User: An arginine on one strand of FabZ, the 3-hydroxyacyl-[acyl-carrier-protein] dehydratase of Wolbachia pipientis wMel, meets both chains of this antibody Fv. What surrounds it?

Target: MQFNISDIIKTLPHSYPFLLVDRVIECDPGKSIKAIKNVTFNEPFFIGHFPGHPIMPGVLIIESLAQASAICVLGKETIENKVVYLRSIENAKFRKLVTPGDTLILQANIQSVCLGVYKFRCIASVSEEKVAEATISAVLQNK

Starting Fv: VH: QITLKESGPTLVKPTQTLTLTCTFSGFSLSTSSFNVSWIRQPPGKALEWLASILAPGINYYNPSLKSRLTVTKDTSKNQVVLTMTNMDPVDTATYYCAREWVTDIDYWGQGTLVTVSS VL: DIQMTQSPSSLSTSVGDRVTITCRASQDIDDELAWYQQKPGKAPKLLIYDADTLESGVASRFSGSGSGTDFTFTISSLQPEDVATYFCQQDLKRPYTFGQGTKLEIK

The two are predicted to dock like this:
């Protein structure tokens, strides 16, 4: 299952400049996802992070992984009256800096599902090298 | 439920070619996100990673064994096949297939012991 | 290839004792190290990844520490079900390589 940007916009409530997933290459709903975020020089967060020295904030790499995980939970089907909230971020590690021109590969793999709580092991990579990872728990709830 | 099962001969003579098959249940091998890996363990010795495959033409081999190894994927049968040429008694080991996500193995087969002797 | 050297090769101790196993990498692997438990006739079971992170569902008596080249695995209070062989593994880069194992027994 693949998502273009139009599919992603219909799936997530996020919008520019806080929508941080450009494309889904592969998704097995509720199980695993592989997605892309292109990191370009025009990103708004480079204004402040850091002036003259553009580095993608590590917390926004984690946000990208959380958004990919949310797409994985929701799938392409409209889940009316459902929303996905971030519950926890555990064991976050930042291994390499991410700079303009990088393409993030965002991968999440299900670890457990219990009572609407989805726990994913998440890894972000650039050029097949890990740049960040975390365990992310998300909650699927009624609105 | 995801399961992996190794199948093939349990006894091979020196110089013969070993062919092992890994059959997946509960998971489709038509994927760009997961490698299938082959790992062996000689009796009483450390595990040794042999090969991984994501898709046809996207294969990785242990350099020490590369000339002897071929791994292929048949998505229609949900199977991955390992071929190892010129078997020797030192290749006696339990052979595992496994699913690899990024760098991590999240599912193992039960393993199959292959004995190489005359 | 990155060589993994594990110590001791075997260890015999009593239920309730603290167990410590060490692993050394031939080059800096940051924290890209995993610890596995393997019981006879079974596939390895992942206990710890990234040197210090407990796999989901693994008992809290297991722990890991270290970075760079020197790593330690600890069982805080040995239980009878912990009798097994324990391996470290680097997953920084292919070929992934494993320690030779530590066979843990109860006196």
């Amino acid at each position: 299952m693949q998502f273009n940007i139009s599919d992603i916009i219909k799936t997530l409530p996020h919008s520019y400049p806080f929508l941080l997933v450009d494309r889904v290459i592969e998704c097995d709903p509720g199980k695993s996802i592989k997605a892309i975020k292109n990191v370009t020089f025009n990103e708004p967060f480079f204004i402040g992070h850091f002036p003259g020295h553009p580095i993608m904030p590590g917390v926004l790499i984690i946000e990208s992984l959380a958004q990919a995980s949310a797409i994985c939970v929701l799938g392409k089907e409209t889940i009316e009256n459902k929303v996905v909230y971030l519950r926890s971020i555990e064991n976050a590690k930042f291994r390499k800096l991410v700079t303009p021109g990088d393409t993030l590969i965002l991968q999440a793999n299900i670890q457990s599902v219990c009572l609407g709580v989805y726990k994913f092991r998440c890894i972000a990579s650039v050029s097949e090298e890990k740049v960040a990872e975390a365990t992310i728990s998300a909650v699927l709830q009624n609105k | 439920q995801i399961t992996l099962k190794e199948s093939g001969p349990t006894l091979v003579k020196p110089t013969q070619t070993l062919t092992l098959t890994c059959t997946f249940s509960g998971f489709s091998l038509s994927t760009s996100s997961f490698n299938v890996s082959w790992i062996r363990q000689p009796p009483g010795k450390a595990l040794e990673w042999l090969a991984s495959i994501l898709a046809p033409g996207i294969n990785y081999y242990n350099p020490s064994l590369k000339s002897r190894l071929t791994v292929t994927k048949d998505t229609s049968k949900n199977q991955v096949v390992l071929t190892m040429t010129n078997m020797d008694p030192v290749d006696t080991a339990t052979y595992y297939c496994a699913r690899e996500w990024v760098t991590d193995i999240d599912y193992w087969g039960q393993g199959t012991l292959v004995t190489v002797s005359s | 290839d990155i060589q993994m050297t594990q110590s001791p090769s075997s260890l015999s101790t009593s239920v309730g004792d603290r167990v410590t196993i060490t692993c050394r990498a031939s080059q800096d692997i940051d924290d890209e190290l995993a610890w596995y438990q393997q019981k006879p006739g079974k596939a390895p079971k992942l206990l710890i990844y990234d040197a210090d992170t407990l796999e989901s569902g693994v008992a809290s008596r297991f722990s890991g520490s270290g970075s760079g080249t020197d790593f330690t695995f600890t069982i805080s209070s040995l239980q009878p079900e912990d009798v097994a062989t324990y391996f470290c593994q680097q997953d920084l880069k292919r070929p992934y390589t494993f320690g030779q194992g530590t066979k843990l027994e109860i006196k």

Expert: That is R121. Around it the target offers a packing surface at Q107, A108, N109 and I123, with basic K93, R95 and K130 facing mainly VL, and acidic E26 facing VH. Numbering is sequential in each chain, and residues without a VH or VL label are the target's. Every structure and binding effect here is computed rather than measured.

User: VH S33 hydrogen-bonds to E26, VL D52 pairs with K93, and VL E55 grazes Q111. What does VH S33G with VL D52T/E55Q do?

Expert: The modelled interface deteriorates sharply, with no reliable pose. Removing polar anchors from both chains may be responsible.

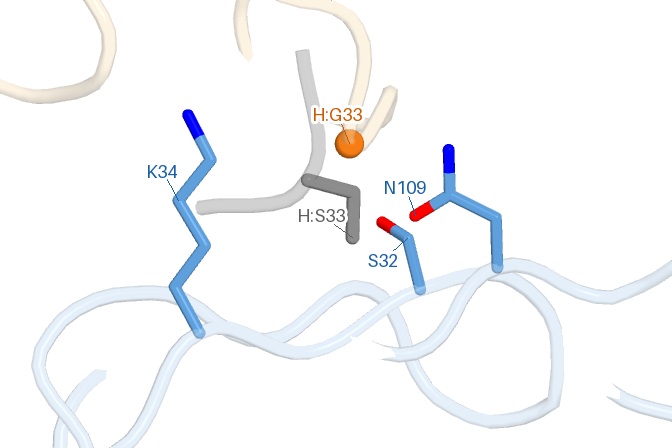
VH S33G near target S32, K34 and N109, with the old binder overlaid on the new pose (old side chain gray, new orange, target blue). The close-ups each come from a single predicted structure, whose polar contacts are dashed; the text follows the consensus of the predictions, so the two can differ.

User: What about VH S33I/D104T with VL D91Y? Besides that serine, it replaces VH D104, which pairs with R121, and VL D91, which has no steady contact.

Expert: The modelled interface improves slightly, making this mutant the current lead. VH I33 packs against target E26, S32, I33 and K34, VH T104 hydrogen-bonds to R121, and VL Y91 brushes K130. Broader packing plausibly helps, though no mutation is isolated.

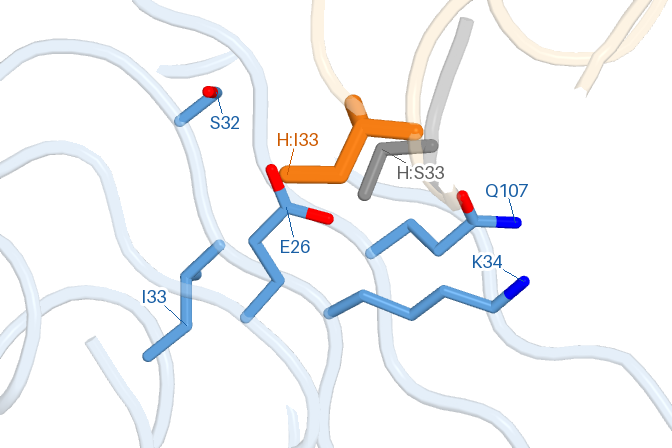
VH S33I beside target E26, S32, I33 and K34.

User: And VH S30R with VL D50R? The serine skims E26, while the aspartate bonds with K93 and R95 near E133.

Expert: This is predicted to be severely damaging, and the pose becomes uncertain. Arginine among those basic target residues probably meets repulsion.

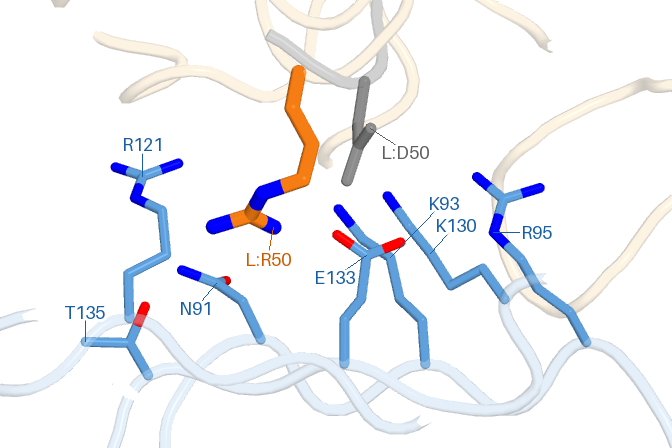
VL D50R among target K93, R95, K130 and E133.

User: Consider VH F34Y/W101F/T103D with VL E32Y. VH F34 touches S32 and N109, VH W101 in CDR-H3 covers the packing surface, VH T103 hydrogen-bonds to K130, and VL E32 pairs with R95 and K130.

Expert: The set is predicted to be tolerated, without displacing the current lead. VH Y34 hydrogen-bonds to N109, VH F101 keeps the packing except at C122, VH D103 pairs with K130, and VL Y32 lies against R95 and K130. Gains and losses may cancel.

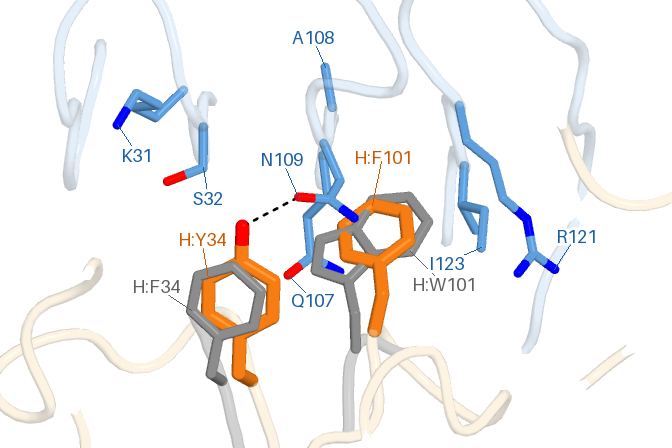
VH F34Y/W101F with target S32, N109, R121 and I123.

User: Suppose VH W101F and VL E32Y come with VH P56S/T104D instead. The proline has no steady contact, and the threonine bonds to R121.

Expert: The modelled interface holds level, so nothing is adopted. VH D104 forms a salt bridge with R121, perhaps offset by VH S32 losing its bonds to E26 and K34.

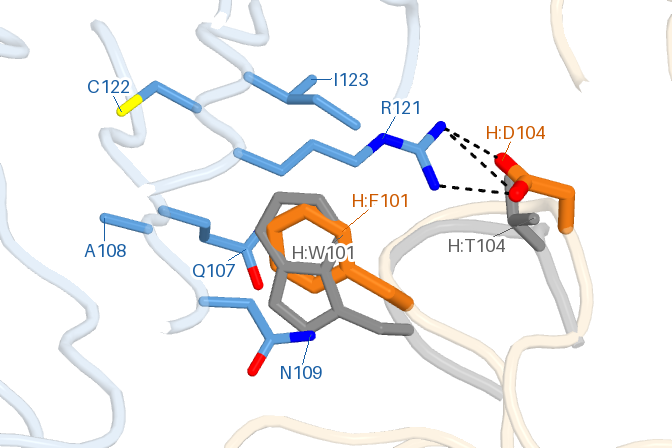
VH W101F/T104D with target N109, R121 and I123.

User: How does VH F34V/W101Y/T104D with VL Y91N fare? It changes both rings touching N109, the threonine at R121 and the tyrosine brushing K130.

Expert: It is predicted to be very damaging, and no dependable pose emerges. Since VH T104D was just tolerated, the altered aromatic residues are likelier causes.

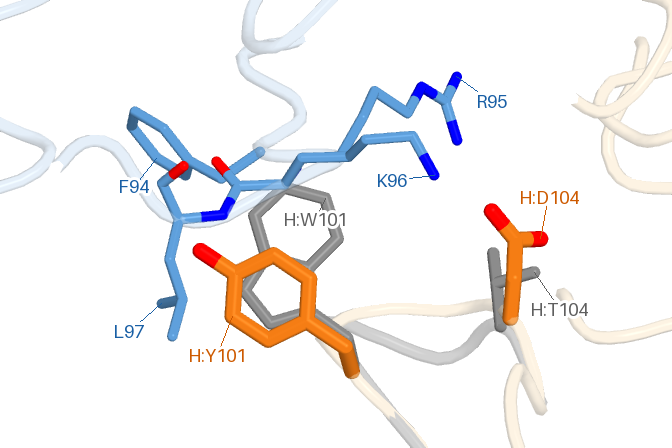
VH W101Y/T104D near target F94, R95, K96 and L97, with the old binder overlaid on the new pose.

User: VH E100 makes no steady contact. What if VH E100Q accompanies VH W101F and VL E32Y?

Expert: The modelled interface is about as good, and the current lead stays. VH Q100 finds no partner, VL Y32 rests on K130, and VH F101 again appears sufficient to cover the packing surface.

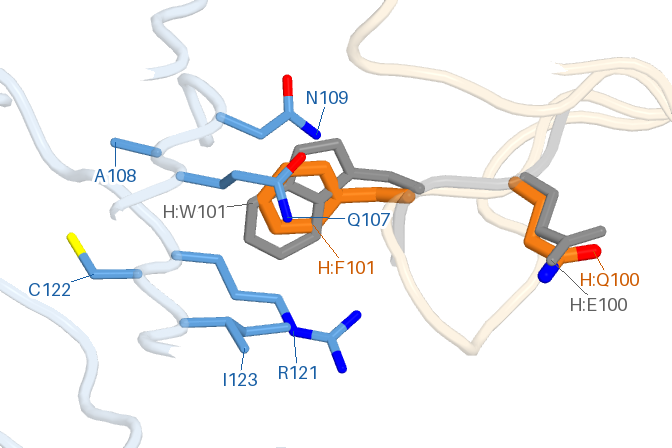
VH E100Q/W101F near target Q107, N109 and I123.

User: Take VH I33S/F34Y/T104D with VL Y91D. In order, the old residues touch the E26 patch, S32 and N109, R121, and, faintly, K130.

Expert: The modelled interface deteriorates greatly. VH S33 and D104 regain their original partners, VL D91 has none, and VH Y34 hydrogen-bonds to N109 without packing. This is simply the starting design plus VH F34Y, so that tyrosine seems costly here, although it was tolerated where its ring still packed.

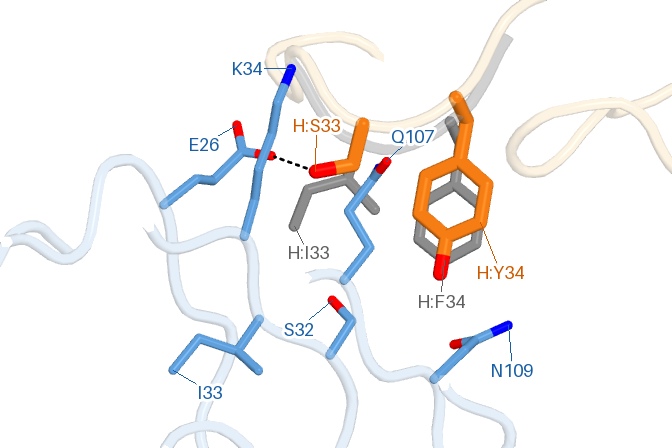
VH I33S/F34Y with target E26, S32, K34 and N109.

User: What of VH G26D/S32D/T103Y? The glycine has no steady contact, the serine bonds to E26 and K34, and the threonine to K130.

Expert: That mutant is predicted to be damaging. VH D32 puts negative charge beside E26, VH Y103 trades K130 for the E128 backbone, and VH D26 stays unengaged. Repulsion and the lost lysine bond could both contribute.

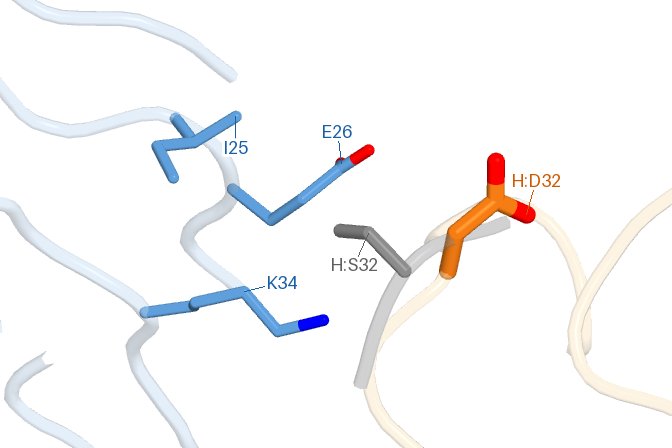
VH S32D beside target I25, E26 and K34.

User: And VH I33G/W101G/T104D with VL E32F? These positions contact the E26 patch, the packing surface, R121, and R95 with K130, respectively.

Expert: The modelled interface deteriorates severely, leaving no trustworthy pose. The glycines remove large hydrophobic side chains, probably stripping away central packing.

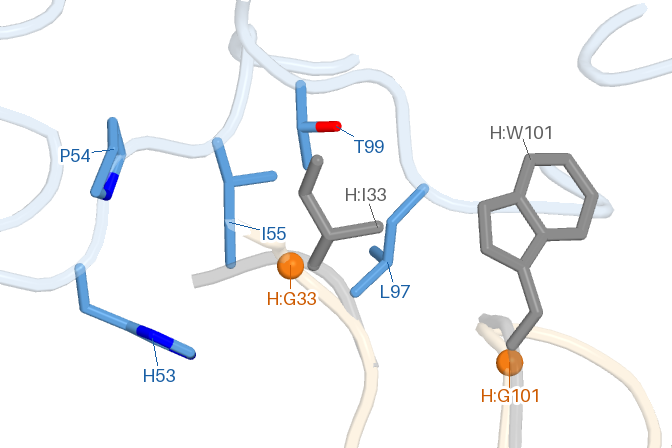
VH I33G/W101G near target H53, P54, I55 and L97, with the old binder overlaid on the new pose.

User: VH Y60 in CDR-H2 has no steady contact. What about VH Y60R/W101F/T103D with VL E32Y, revisiting the packing surface, K130 and R95?

Expert: This is predicted to be advantageous and becomes the current lead. VH F101 covers the packing surface, VH D103 pairs with K130, and VL Y32 leans on R95 and K130. The similar, merely tolerated mutant had VH F34Y instead of VH Y60R. Either difference could matter, and VH R60 shows no contact to explain the gain.

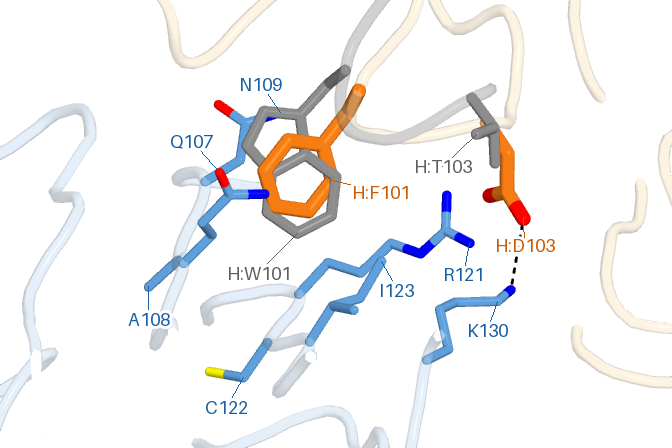
VH W101F/T103D with target N109, R121, I123 and K130.

User: Neither VH P56 nor VL L92 steadily touches the target. What happens with VH P56D and VL L92K?

Expert: The modelled interface improves, and both join the current lead. Neither makes steady contact, but VH R60 now pairs with E128, while VH T31 and VH S32 lose hydrogen bonds to E26. The benefit is presumably indirect.

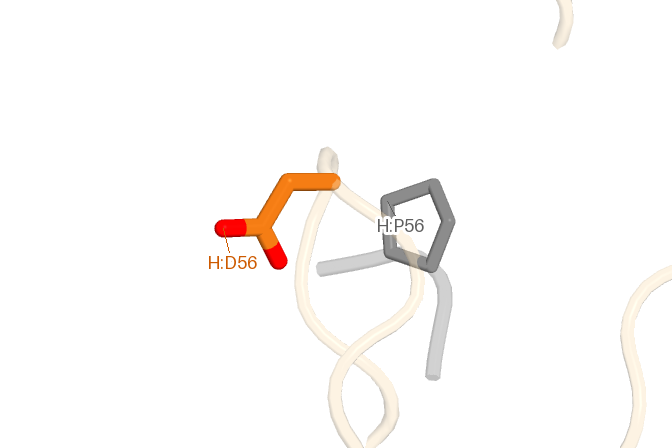
VH P56D, with no target residue close enough to draw.

User: How about VH F101W/T104D, changing the ring on the packing surface and the threonine bonded to R121?

Expert: The pair is predicted to be damaging. Tryptophan reaches C122 and aspartate pairs with R121, but salt bridges from VH R60 to E128 and VL D50 to K130 disappear. Local gains may come at the expense of the wider fit.

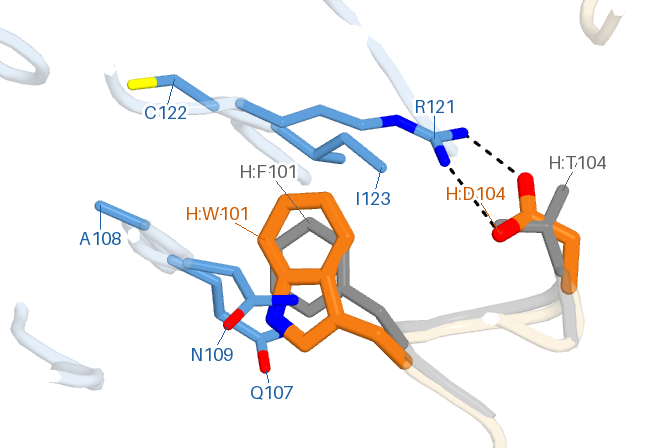
VH F101W/T104D with target R121, C122 and I123.

User: Consider VH V102N with VL Y49E/D50W/T53L. The valine touches I123, the tyrosine R121, the aspartate K93, R95 and K130, and the threonine N91.

Expert: Here the modelled interface deteriorates steeply. VH N102 bonds to K130, VL E49 pairs with R121, VL W50 meets I123 and E133, and VL L53 stays on N91. These contacts probably cannot replace the salt bridges lost at VL positions 50 and 52.

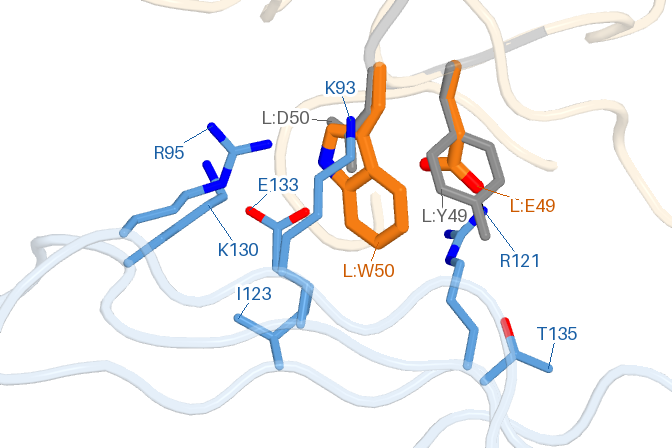
VL Y49E/D50W among target K93, R95, R121 and E133.

User: VH T31 rests against E26, and VL Y49 against R121. What does VH T31R with VL Y49Q do?

Expert: It is predicted to be tolerated, and the current lead stands. Both positions keep their packing, and VL Q49 adds a hydrogen bond to R121. VH R60 loses its bridge to E128, suggesting that contact is dispensable here.

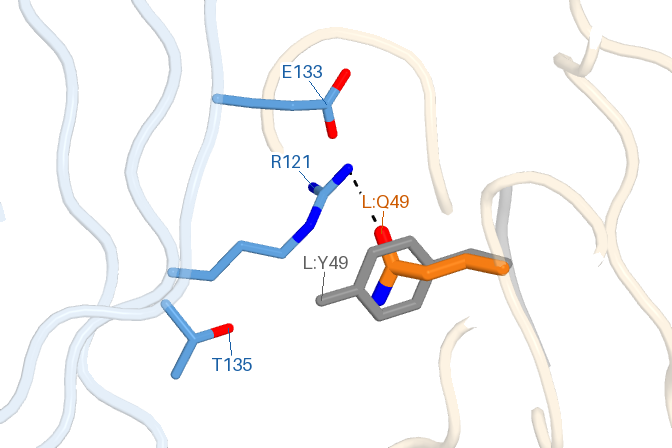
VL Y49Q near target R121, E133 and T135.

User: Which design comes out best overall?

Expert: The current lead, carrying VH S33I/P56D/Y60R/W101F/T103D/D104T and VL E32Y/D91Y/L92K. Its interface is confidently modelled and predicted to be far better than the starting one.

Final Fv: VH: QITLKESGPTLVKPTQTLTLTCTFSGFSLSTSIFNVSWIRQPPGKALEWLASILADGINRYNPSLKSRLTVTKDTSKNQVVLTMTNMDPVDTATYYCAREFVDTIDYWGQGTLVTVSS VL: DIQMTQSPSSLSTSVGDRVTITCRASQDIDDYLAWYQQKPGKAPKLLIYDADTLESGVASRFSGSGSGTDFTFTISSLQPEDVATYFCQQYKKRPYTFGQGTKLEIK

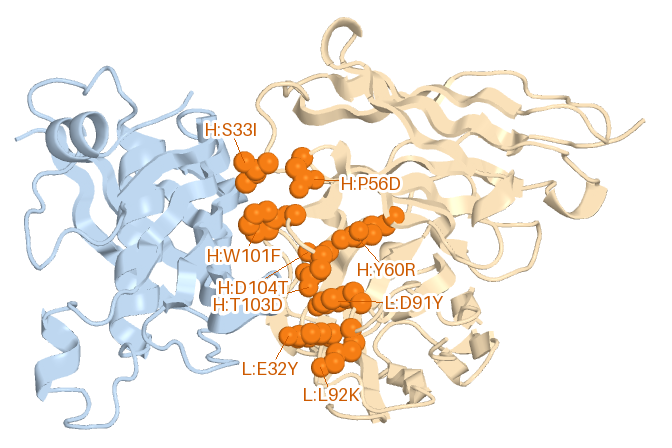
The final complex, with the target pale blue, the binder pale orange and changed side chains as orange spheres.

User: So what does this target want from a binder?

Expert: The predictions favor hydrophobic packing on its strands, from isoleucine at VH 33, phenylalanine at VH 34 and VH 101, and valine at VH 102. For the basic patch of K93, R95 and K130, they favor aspartates at VH 103 and VL 31, 50 and 52, with tyrosine at VL 32 alongside. Threonine at VH 104 and aspartate at VH 106 supply hydrogen bonds to R121 and N109.

They disfavor glycine at the packing positions, an acid beside E26, and basic or bulky replacements for VL D50. Because the mutations come in groups, these single-position preferences remain inferences.